The target is a TfoX N-terminal domain-containing protein from the Patescibacteria group.

Target sequence: MKTTPFLEYIVYDIFGEGEPITFRAMMGAHILYYEGKAFAILEDDELYFKGSKELADWYLSRGSKMFGYKKEGKDAHLYYFLVPSEIYEDRNSREEWLDVALSVAKLPGSRH

Starting nanobody, numbered sequentially along the chain: EVQLVESGGGLVQAGGSLRLSCVASGINANLRVAAWYRQPPGNERDWVATIVRTLLFYADSVKGRFTVSRDNAKNTLYLQMNSLEPEDTATYYCWDIKTNIWGQGTLVTVSS

In silico complex, binder last:
Amino acid sequence: MKTTPFLEYIVYDIFGEGEPITFRAMMGAHILYYEGKAFAILEDDELYFKGSKELADWYLSRGSKMFGYKKEGKDAHLYYFLVPSEIYEDRNSREEWLDVALSVAKLPGSRH
Amino acid sequence: EVQLVESGGGLVQAGGSLRLSCVASGINANLRVAAWYRQPPGNERDWVATIVRTLLFYADSVKGRFTVSRDNAKNTLYLQMNSLEPEDTATYYCWDIKTNIWGQGTLVTVSS
Repeated sequence: MKTTPFLEYIVYDIFGEGEPITFRAMMGAHILYYEGKAFAILEDDELYFKGSKELADWYLSRGSKMFGYKKEGKDAHLYYFLVPSEIYEDRNSREEWLDVALSVAKLPGSRH
Repeated sequence: EVQLVESGGGLVQAGGSLRLSCVASGINANLRVAAWYRQPPGNERDWVATIVRTLLFYADSVKGRFTVSRDNAKNTLYLQMNSLEPEDTATYYCWDIKTNIWGQGTLVTVSS
């Protein structure tokens, strides 16, 4: 599995061993998984958390931006949002933003 | 052992109000990261609202009419439903996202 210094910083230093996080490389980025659910994208030393159309206003009002990429030469976006710098310094903010991402990432409707 | 028990459902006329409760029991369920979903008769489960610690998010269809709150001392999540419409008829479920535990649901029927 190919890694980068920023990926290792995020997974091992920022979140640490106490979180059930795995990752996969994909097309110049990494997809991060929490308990097998995709919750974040890591590209170009930027971390994006999973959101939704319904959460876009909440993220964007805080100065975030959507993850963008080129699809067949055209601009495309996913509902993943740039995390604020405070998550790198403040554990409470980090946990709150992670919990928002997880509230979207987990599938509602499977009963077990 | 974690369980969630919803209550407060019933029959109400359009324009009326109901307050649903979701009581968590057991050591690990604390409803800090939780959601309300509803399943209309013959349909899939729809998202209603999410609470992440102190952050509150609502589906567009219920904004301004429904309010989520949490009583930490009672380990209880509430859904206050005002200005009810027949389209709000559904079984309402609470979900503790971090533990992935769902309640059994409480039926709300809104008659016109």

Every structure and every effect on binding described here comes from computation, not experiment.

## Mutant 1: V33W/V52H/R53K

If you make V33W/V52H/R53K in the starting nanobody, our first reference, predicted binding drops sharply. The two valines lie against target D99, and R53 in CDR2 forms salt bridges with target E95 and D99. The mutant cannot be placed reliably. The new rings may crowd the target helix, though the lysine could share the blame.

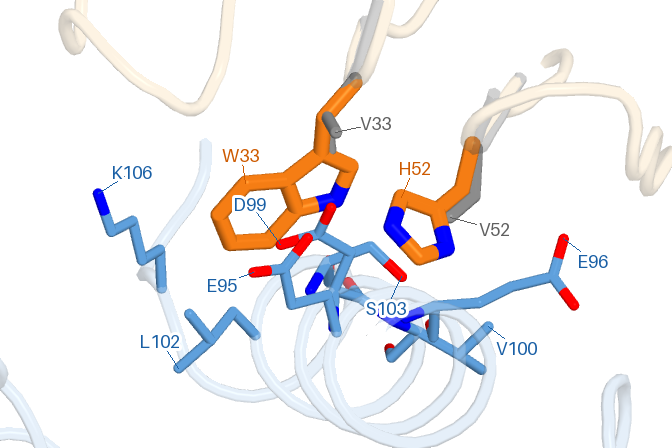
V52H and V33W overlaid on the reference pose near target D99 and V100, with old side chains gray, new ones orange and target residues blue. Dashes in these pictures mark polar contacts in a single prediction; the text goes by what most predictions agree on, which may be fewer bonds.

## Mutant 2: T50Y

Computationally, the binder carrying T50Y binds far less well than the reference. T50 only grazes target S103, yet with tyrosine there no convincing complex emerges. Probably the gap is too small for an aromatic ring.

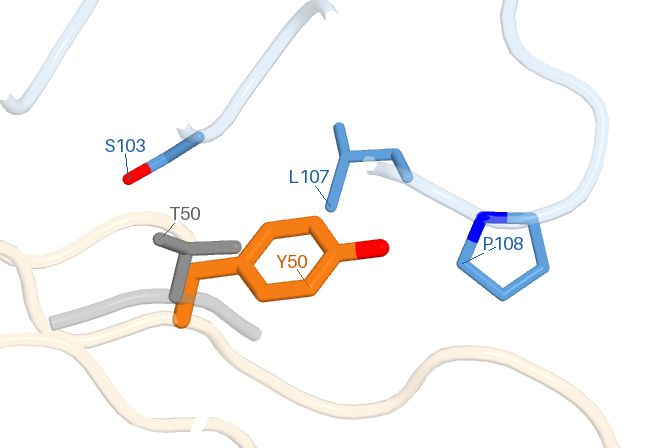
T50Y beside target S103, L107 and P108.

## Mutant 3: L55R

Relative to the reference, L55R is predicted to strongly disfavor complex formation. Binder L55 rests against target W58 and E96. Arginine might in principle pair with that glutamate, but the mutant finds no settled pose, suggesting that leucine's nonpolar packing matters more.

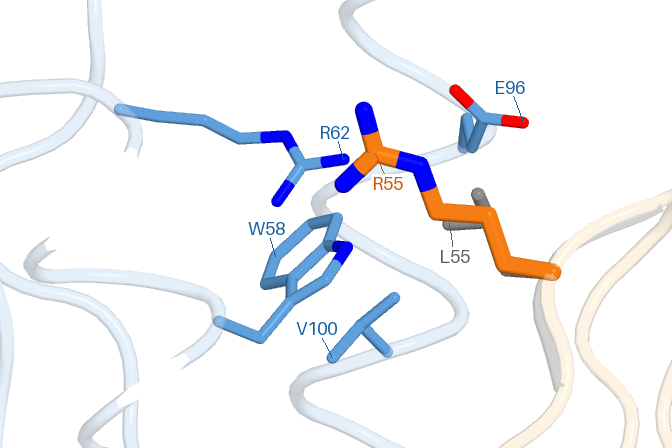
L55R overlaid on the reference pose near target W58, R62 and E96.

## Mutant 4: L55P

Make L55P instead, and modelled binding falls steeply. Again there is no dependable pose. Proline would shorten the reach toward target W58 and constrain the CDR2 backbone, and either could be costly.

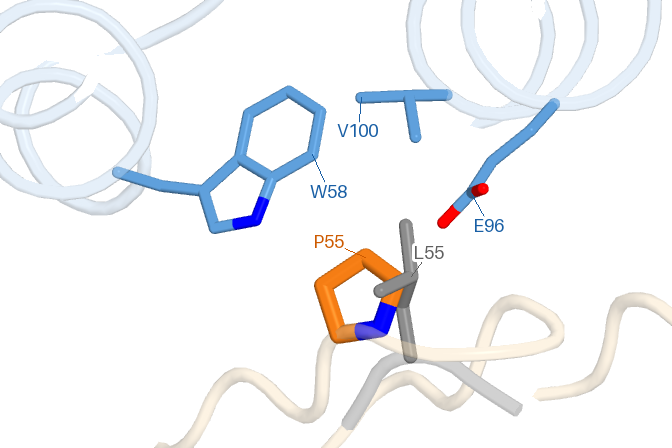
L55P with target W58, E96 and V100.

## Mutant 5: R32N/V33N/I97Q/K98R

In the calculation, R32N/V33N/I97Q/K98R binds better than the reference. N33 keeps valine's contact with target D99 and adds a hydrogen bond to it. In CDR3, Q97 hydrogen-bonds to the target backbone at D99 and S103, which an isoleucine side chain cannot do. R98 loses lysine's salt bridge to target D99 but keeps the backbone bond to target K106, while position 32 makes no lasting contact either way. The new hydrogen bonds plausibly help, though no mutation is isolated. All four pass into the new reference.

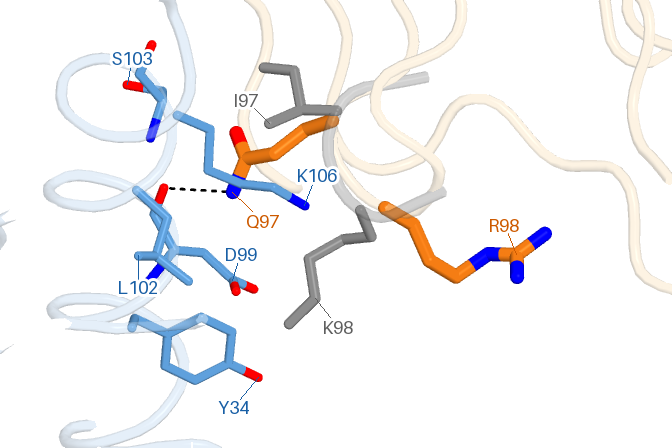
I97Q and K98R near target D99, L102, S103 and K106.

## Mutant 6: R53K

Against this reference, R53K seems to disfavor the modelled complex. Arginine bridges both E95 and D99 of the target, whereas lysine holds only D99, and binder Q97 loses its bond to that aspartate's backbone. The charge is unchanged, so the broader reach of the guanidinium group is the likely difference.

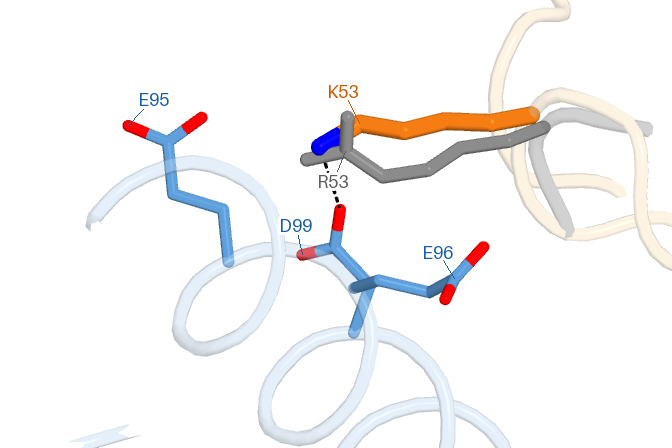
R53K facing target E95, E96 and D99.

## Mutant 7: N33I/R53H/N100Q

If you make N33I/R53H/N100Q, expected binding goes far down. No reliable pose remains to inspect, but isoleucine cannot reproduce N33's hydrogen bond to target D99, and a mostly neutral histidine is a poor substitute in R53's salt bridges. N100, which only brushes target K106, has less to lose.

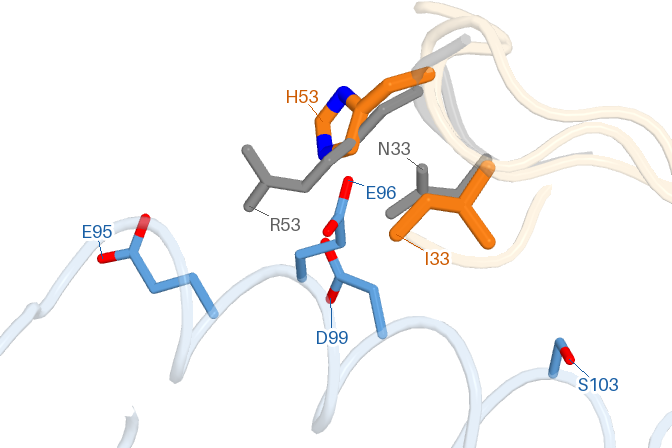
R53H and N33I overlaid on the reference pose by target E95, E96 and D99.

## Mutant 8: R53N

Computationally, R53N alone compares very unfavorably with the reference, and its placement is uncertain. Short, neutral asparagine cannot form salt bridges with target E95 and D99. Taken with the lysine result, this suggests that the current pose needs both charge and reach here.

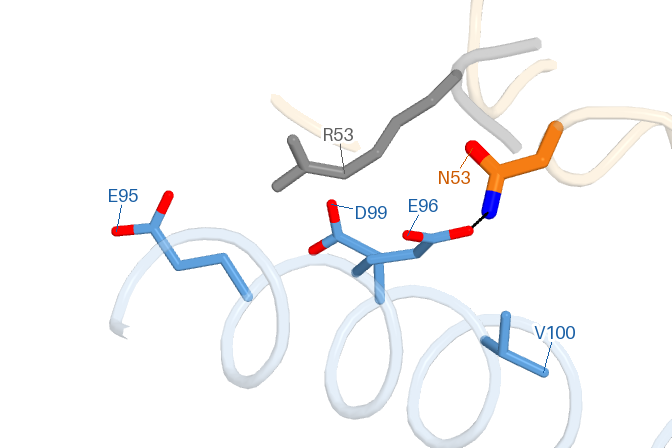
R53N beside target E95, E96 and D99.

## Mutant 9: V52T/W95M/Q97I

Relative to the reference, V52T/W95M/Q97I is predicted to strongly favor complex formation. The nanobody shifts on the target. Where V52 lay against target D99 and V100, T52 uses its hydroxyl group to hydrogen-bond to target E96. M95 gives up nearly all of tryptophan's contact with target S103, K106 and L107, and the restored I97 sits against target D99, L102 and S103.

Binder Y37 and T50 gain hydrogen bonds to target S103, while R53 loses its bridges to target E95 and D99. Perhaps removing the bulky tryptophan lets the helix seat differently, but the three effects cannot be separated. This becomes the reference.

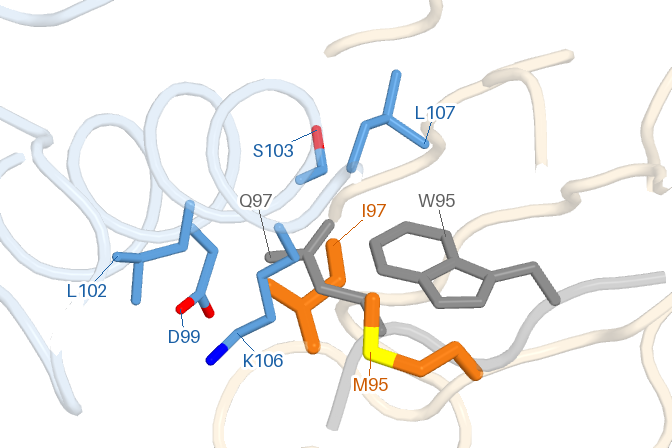
Q97I and W95M alongside target D99, L102, S103, K106 and L107.

## Mutant 10: N33L/T52S/F57L/N100S

Introduce N33L/T52S/F57L/N100S, and predicted binding weakens greatly. F57 spans a hydrophobic patch of target L55, W58 and V100, of which L57 reaches only the first. L33 cannot hydrogen-bond to target D99, and binder T50 lets go of target S103. S52 keeps the bond to target E96 and S100 adds one to target K106, apparently too little compensation.

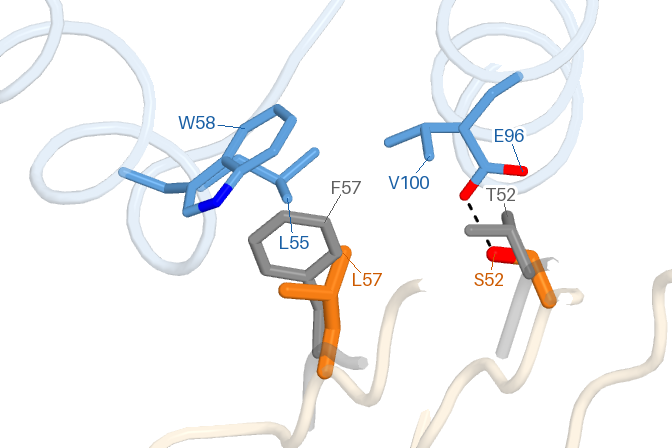
F57L and T52S with target L55, W58, E96 and V100.

## Mutant 11: R53K/T54N/L55D

The binder carrying R53K/T54N/L55D is computed to bind much more weakly than the reference. R53's salt bridge and T54's hydrogen bonds converge on target E96, which K53 and N54 scarcely reach. D55 hydrogen-bonds to target W58 but brings a negative charge close to that same glutamate, probably adding repulsion where there was attraction.

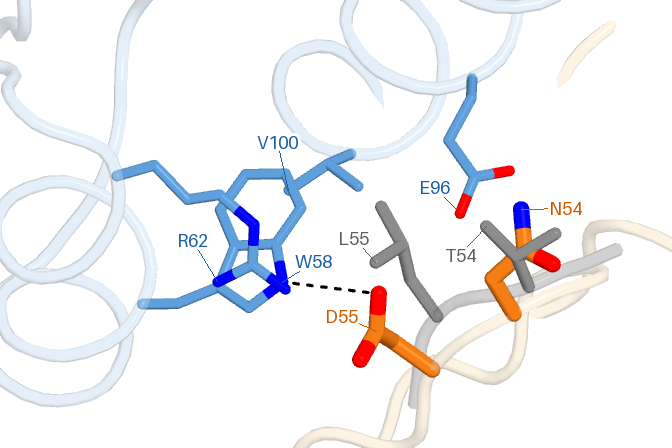
L55D and T54N near target W58, R62 and E96.

## Mutant 12: N33R/F57G/N100Y

Compared with the reference, N33R/F57G/N100Y seems to heavily disfavor the predicted complex. R33 gains a salt bridge to target D99, and Y100 leans on target K37 and L107 in place of K106. Glycine, however, removes the ring covering target L55, W58 and V100. That loss is the likeliest cause, in keeping with the mutant containing F57L.

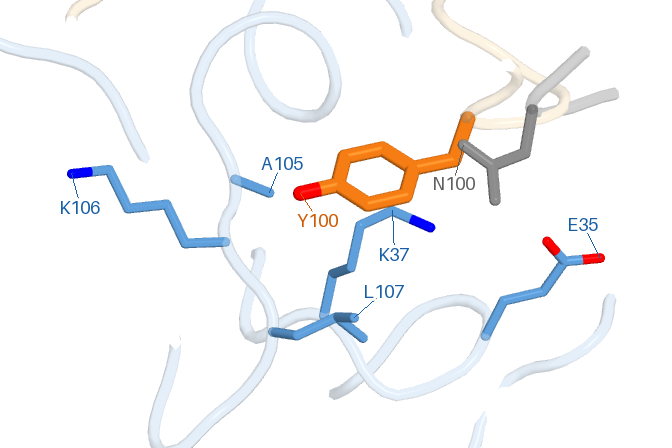
N100Y among target K37, K106 and L107.

## Mutant 13: T54R/I97Y/R98Y

If you make T54R/I97Y/R98Y, computed binding falls a long way, leaving no trustworthy pose. In the reference, T54 hydrogen-bonds to target E96, I97 fits against the helix, and R98 pairs with target E19 and D99. Added bulk at the first two sites and lost charge at the third could all contribute.

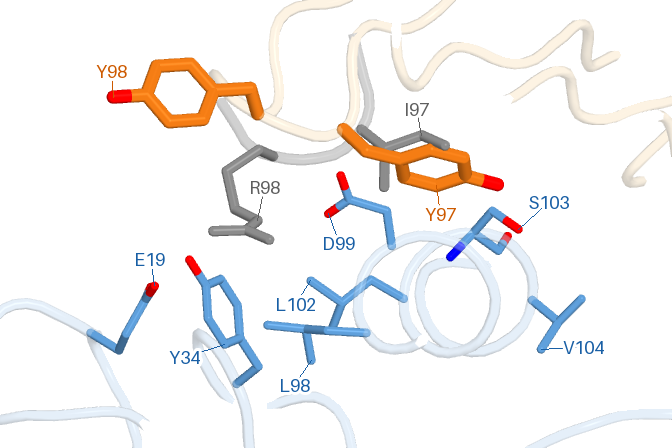
R98Y and I97Y overlaid on the reference pose near target E19, Y34, D99 and L102.

## Mutant 14: N33Y

Computationally, N33Y binds far worse than the reference. Asparagine's small amide hydrogen-bonds to target D99, whereas the tyrosine mutant has no well-defined pose. Tyrosine can donate a hydrogen bond too, so size is the probable problem, consistent with the earlier mutants carrying larger residues here.

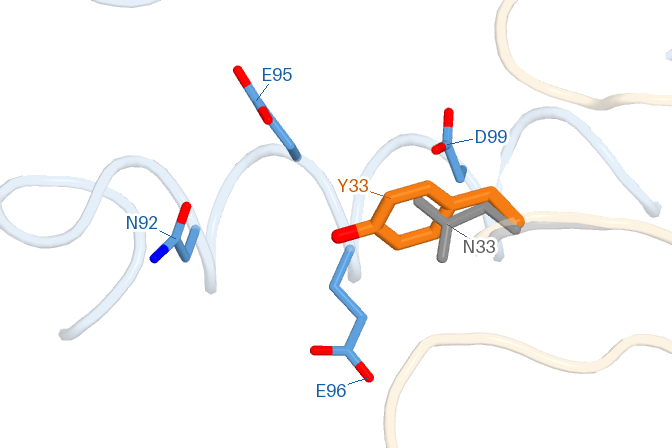
N33Y overlaid on the reference pose by target E95, E96 and D99.

## Mutant 15: T50I/Y58I/N100S

Relative to the reference, T50I/Y58I/N100S is expected to disfavor complex formation. I50 still touches target V100 and S103 but lacks the hydroxyl that bonds to the serine, and binder position 58 loses a glancing contact with target E54. N33's hydrogen bond to target D99 also goes. These losses seem to outweigh new bonds from S100 to target E35 and K106.

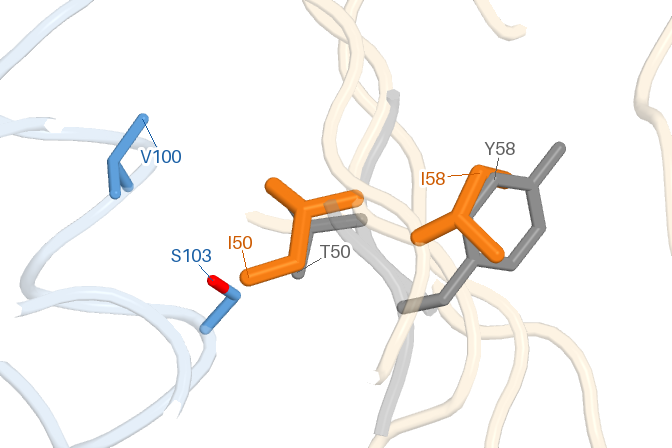
T50I and Y58I, with target V100 and S103.

## Mutant 16: R98Y

Make R98Y on its own, and predicted binding plunges. Besides its salt bridges to target E19 and D99, R98 rests on target Y34 and bonds to the backbone of target E95. The mutant gives no credible pose, presumably because a neutral ring cannot serve this acidic site.

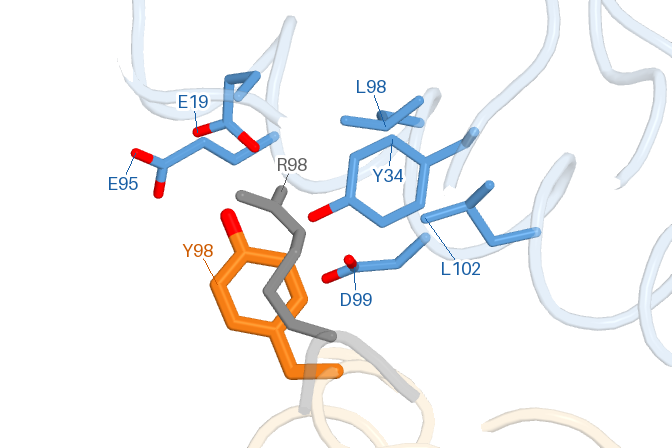
R98Y surrounded by target E19, Y34, E95 and D99.

## Mutant 17: I97V

In the model, the binder carrying I97V binds about as well as the reference. Valine touches the same target residues, D99, L102 and S103, so isoleucine's extra carbon appears dispensable. The reference keeps I97.

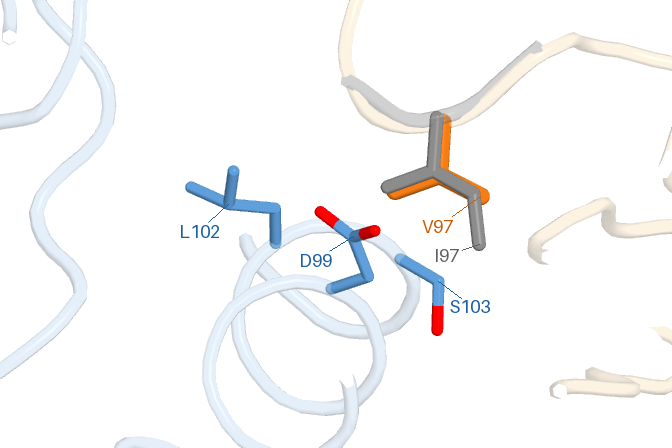
I97V against target D99, L102 and S103.

## Mutant 18: L31G

Relative to the reference, L31G is predicted to favor complex formation. Neither residue makes a lasting contact with the target, so local contacts do not explain the gain. Elsewhere, binder N100 acquires a hydrogen bond to target K37, and glycine may act indirectly by freeing CDR1. The mutation joins the reference.

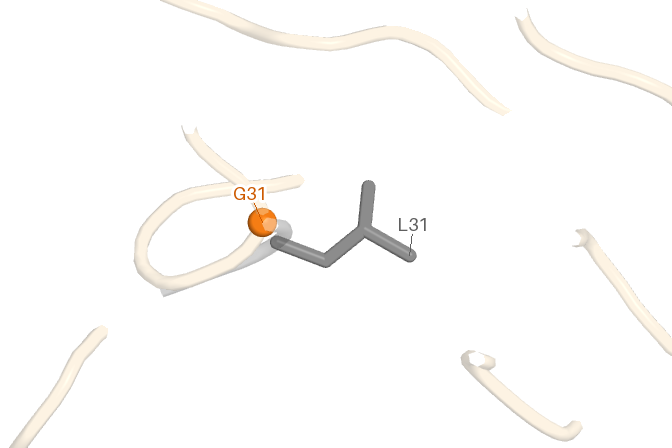
L31G, with no target residue near enough to show.

## Mutant 19: A35F/L55I/F57S/I97V

If you make A35F/L55I/F57S/I97V, modelled binding drops severely. A35 hardly reaches the target, but F35 presses against its D99, V100 and S103. The pose shifts, and binder T50 loses its bond to target S103. Although I55 extends its packing from target W97 to W58 and V100, S57 abandons that hydrophobic patch. Since I97V alone changes little, the lost ring at 57 and added bulk at 35 are the main suspects.

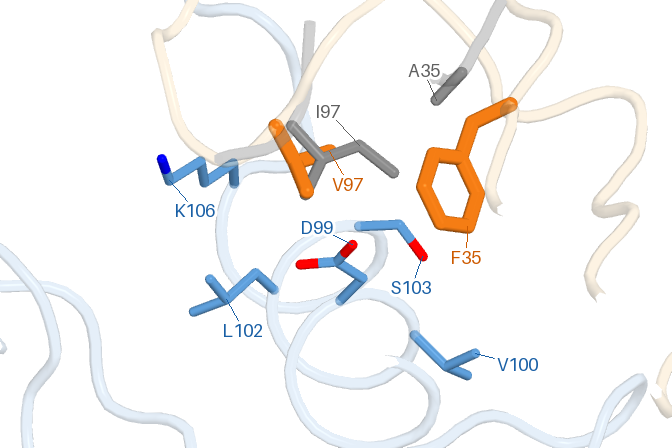
I97V and A35F beside target D99, V100, L102 and S103.

## What the target wants

The best design carries L31G/R32N/V33N/V52T/W95M/K98R and is predicted to bind far better than the start, with a confidently modelled interface.

Final sequence: EVQLVESGGGLVQAGGSLRLSCVASGINANGNNAAWYRQPPGNERDWVATITRTLLFYADSVKGRFTVSRDNAKNTLYLQMNSLEPEDTATYYCMDIRTNIWGQGTLVTVSS

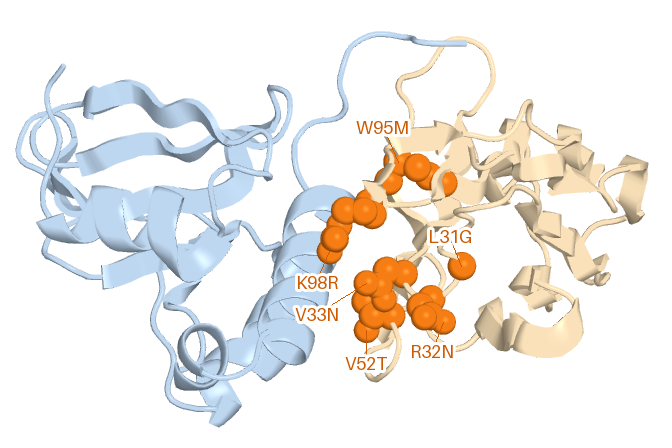
The whole final complex, target pale blue and binder pale orange, with side chains that differ from the start as orange spheres.

The predictions favor a binder that grips the target helix from E96 to S103. Its acidic residues call for hydrogen-bond donors and positive charge: binder T52, R53 and T54 around target E96, and binder N33 and R98 at target D99. Farther along, the hydroxyls of binder T50 and Y37 engage target S103.

The nonpolar contacts favor an aromatic ring at binder position 57, over target L55, W58, W97 and V100, supported by binder L55 and framework W47. Binder position 97 takes isoleucine or valine about equally, and glycine is preferred to leucine at 31, outside the interface.

The predictions argue against large rings at binder positions 33 and 50, arginine or proline at 55, and tyrosine at 98. They also favor keeping R53, although its single substitutions were tested only in the earlier pose. Shrinking F57 or placing an acid near target E96 looks costly too, though that evidence comes only from combined mutations.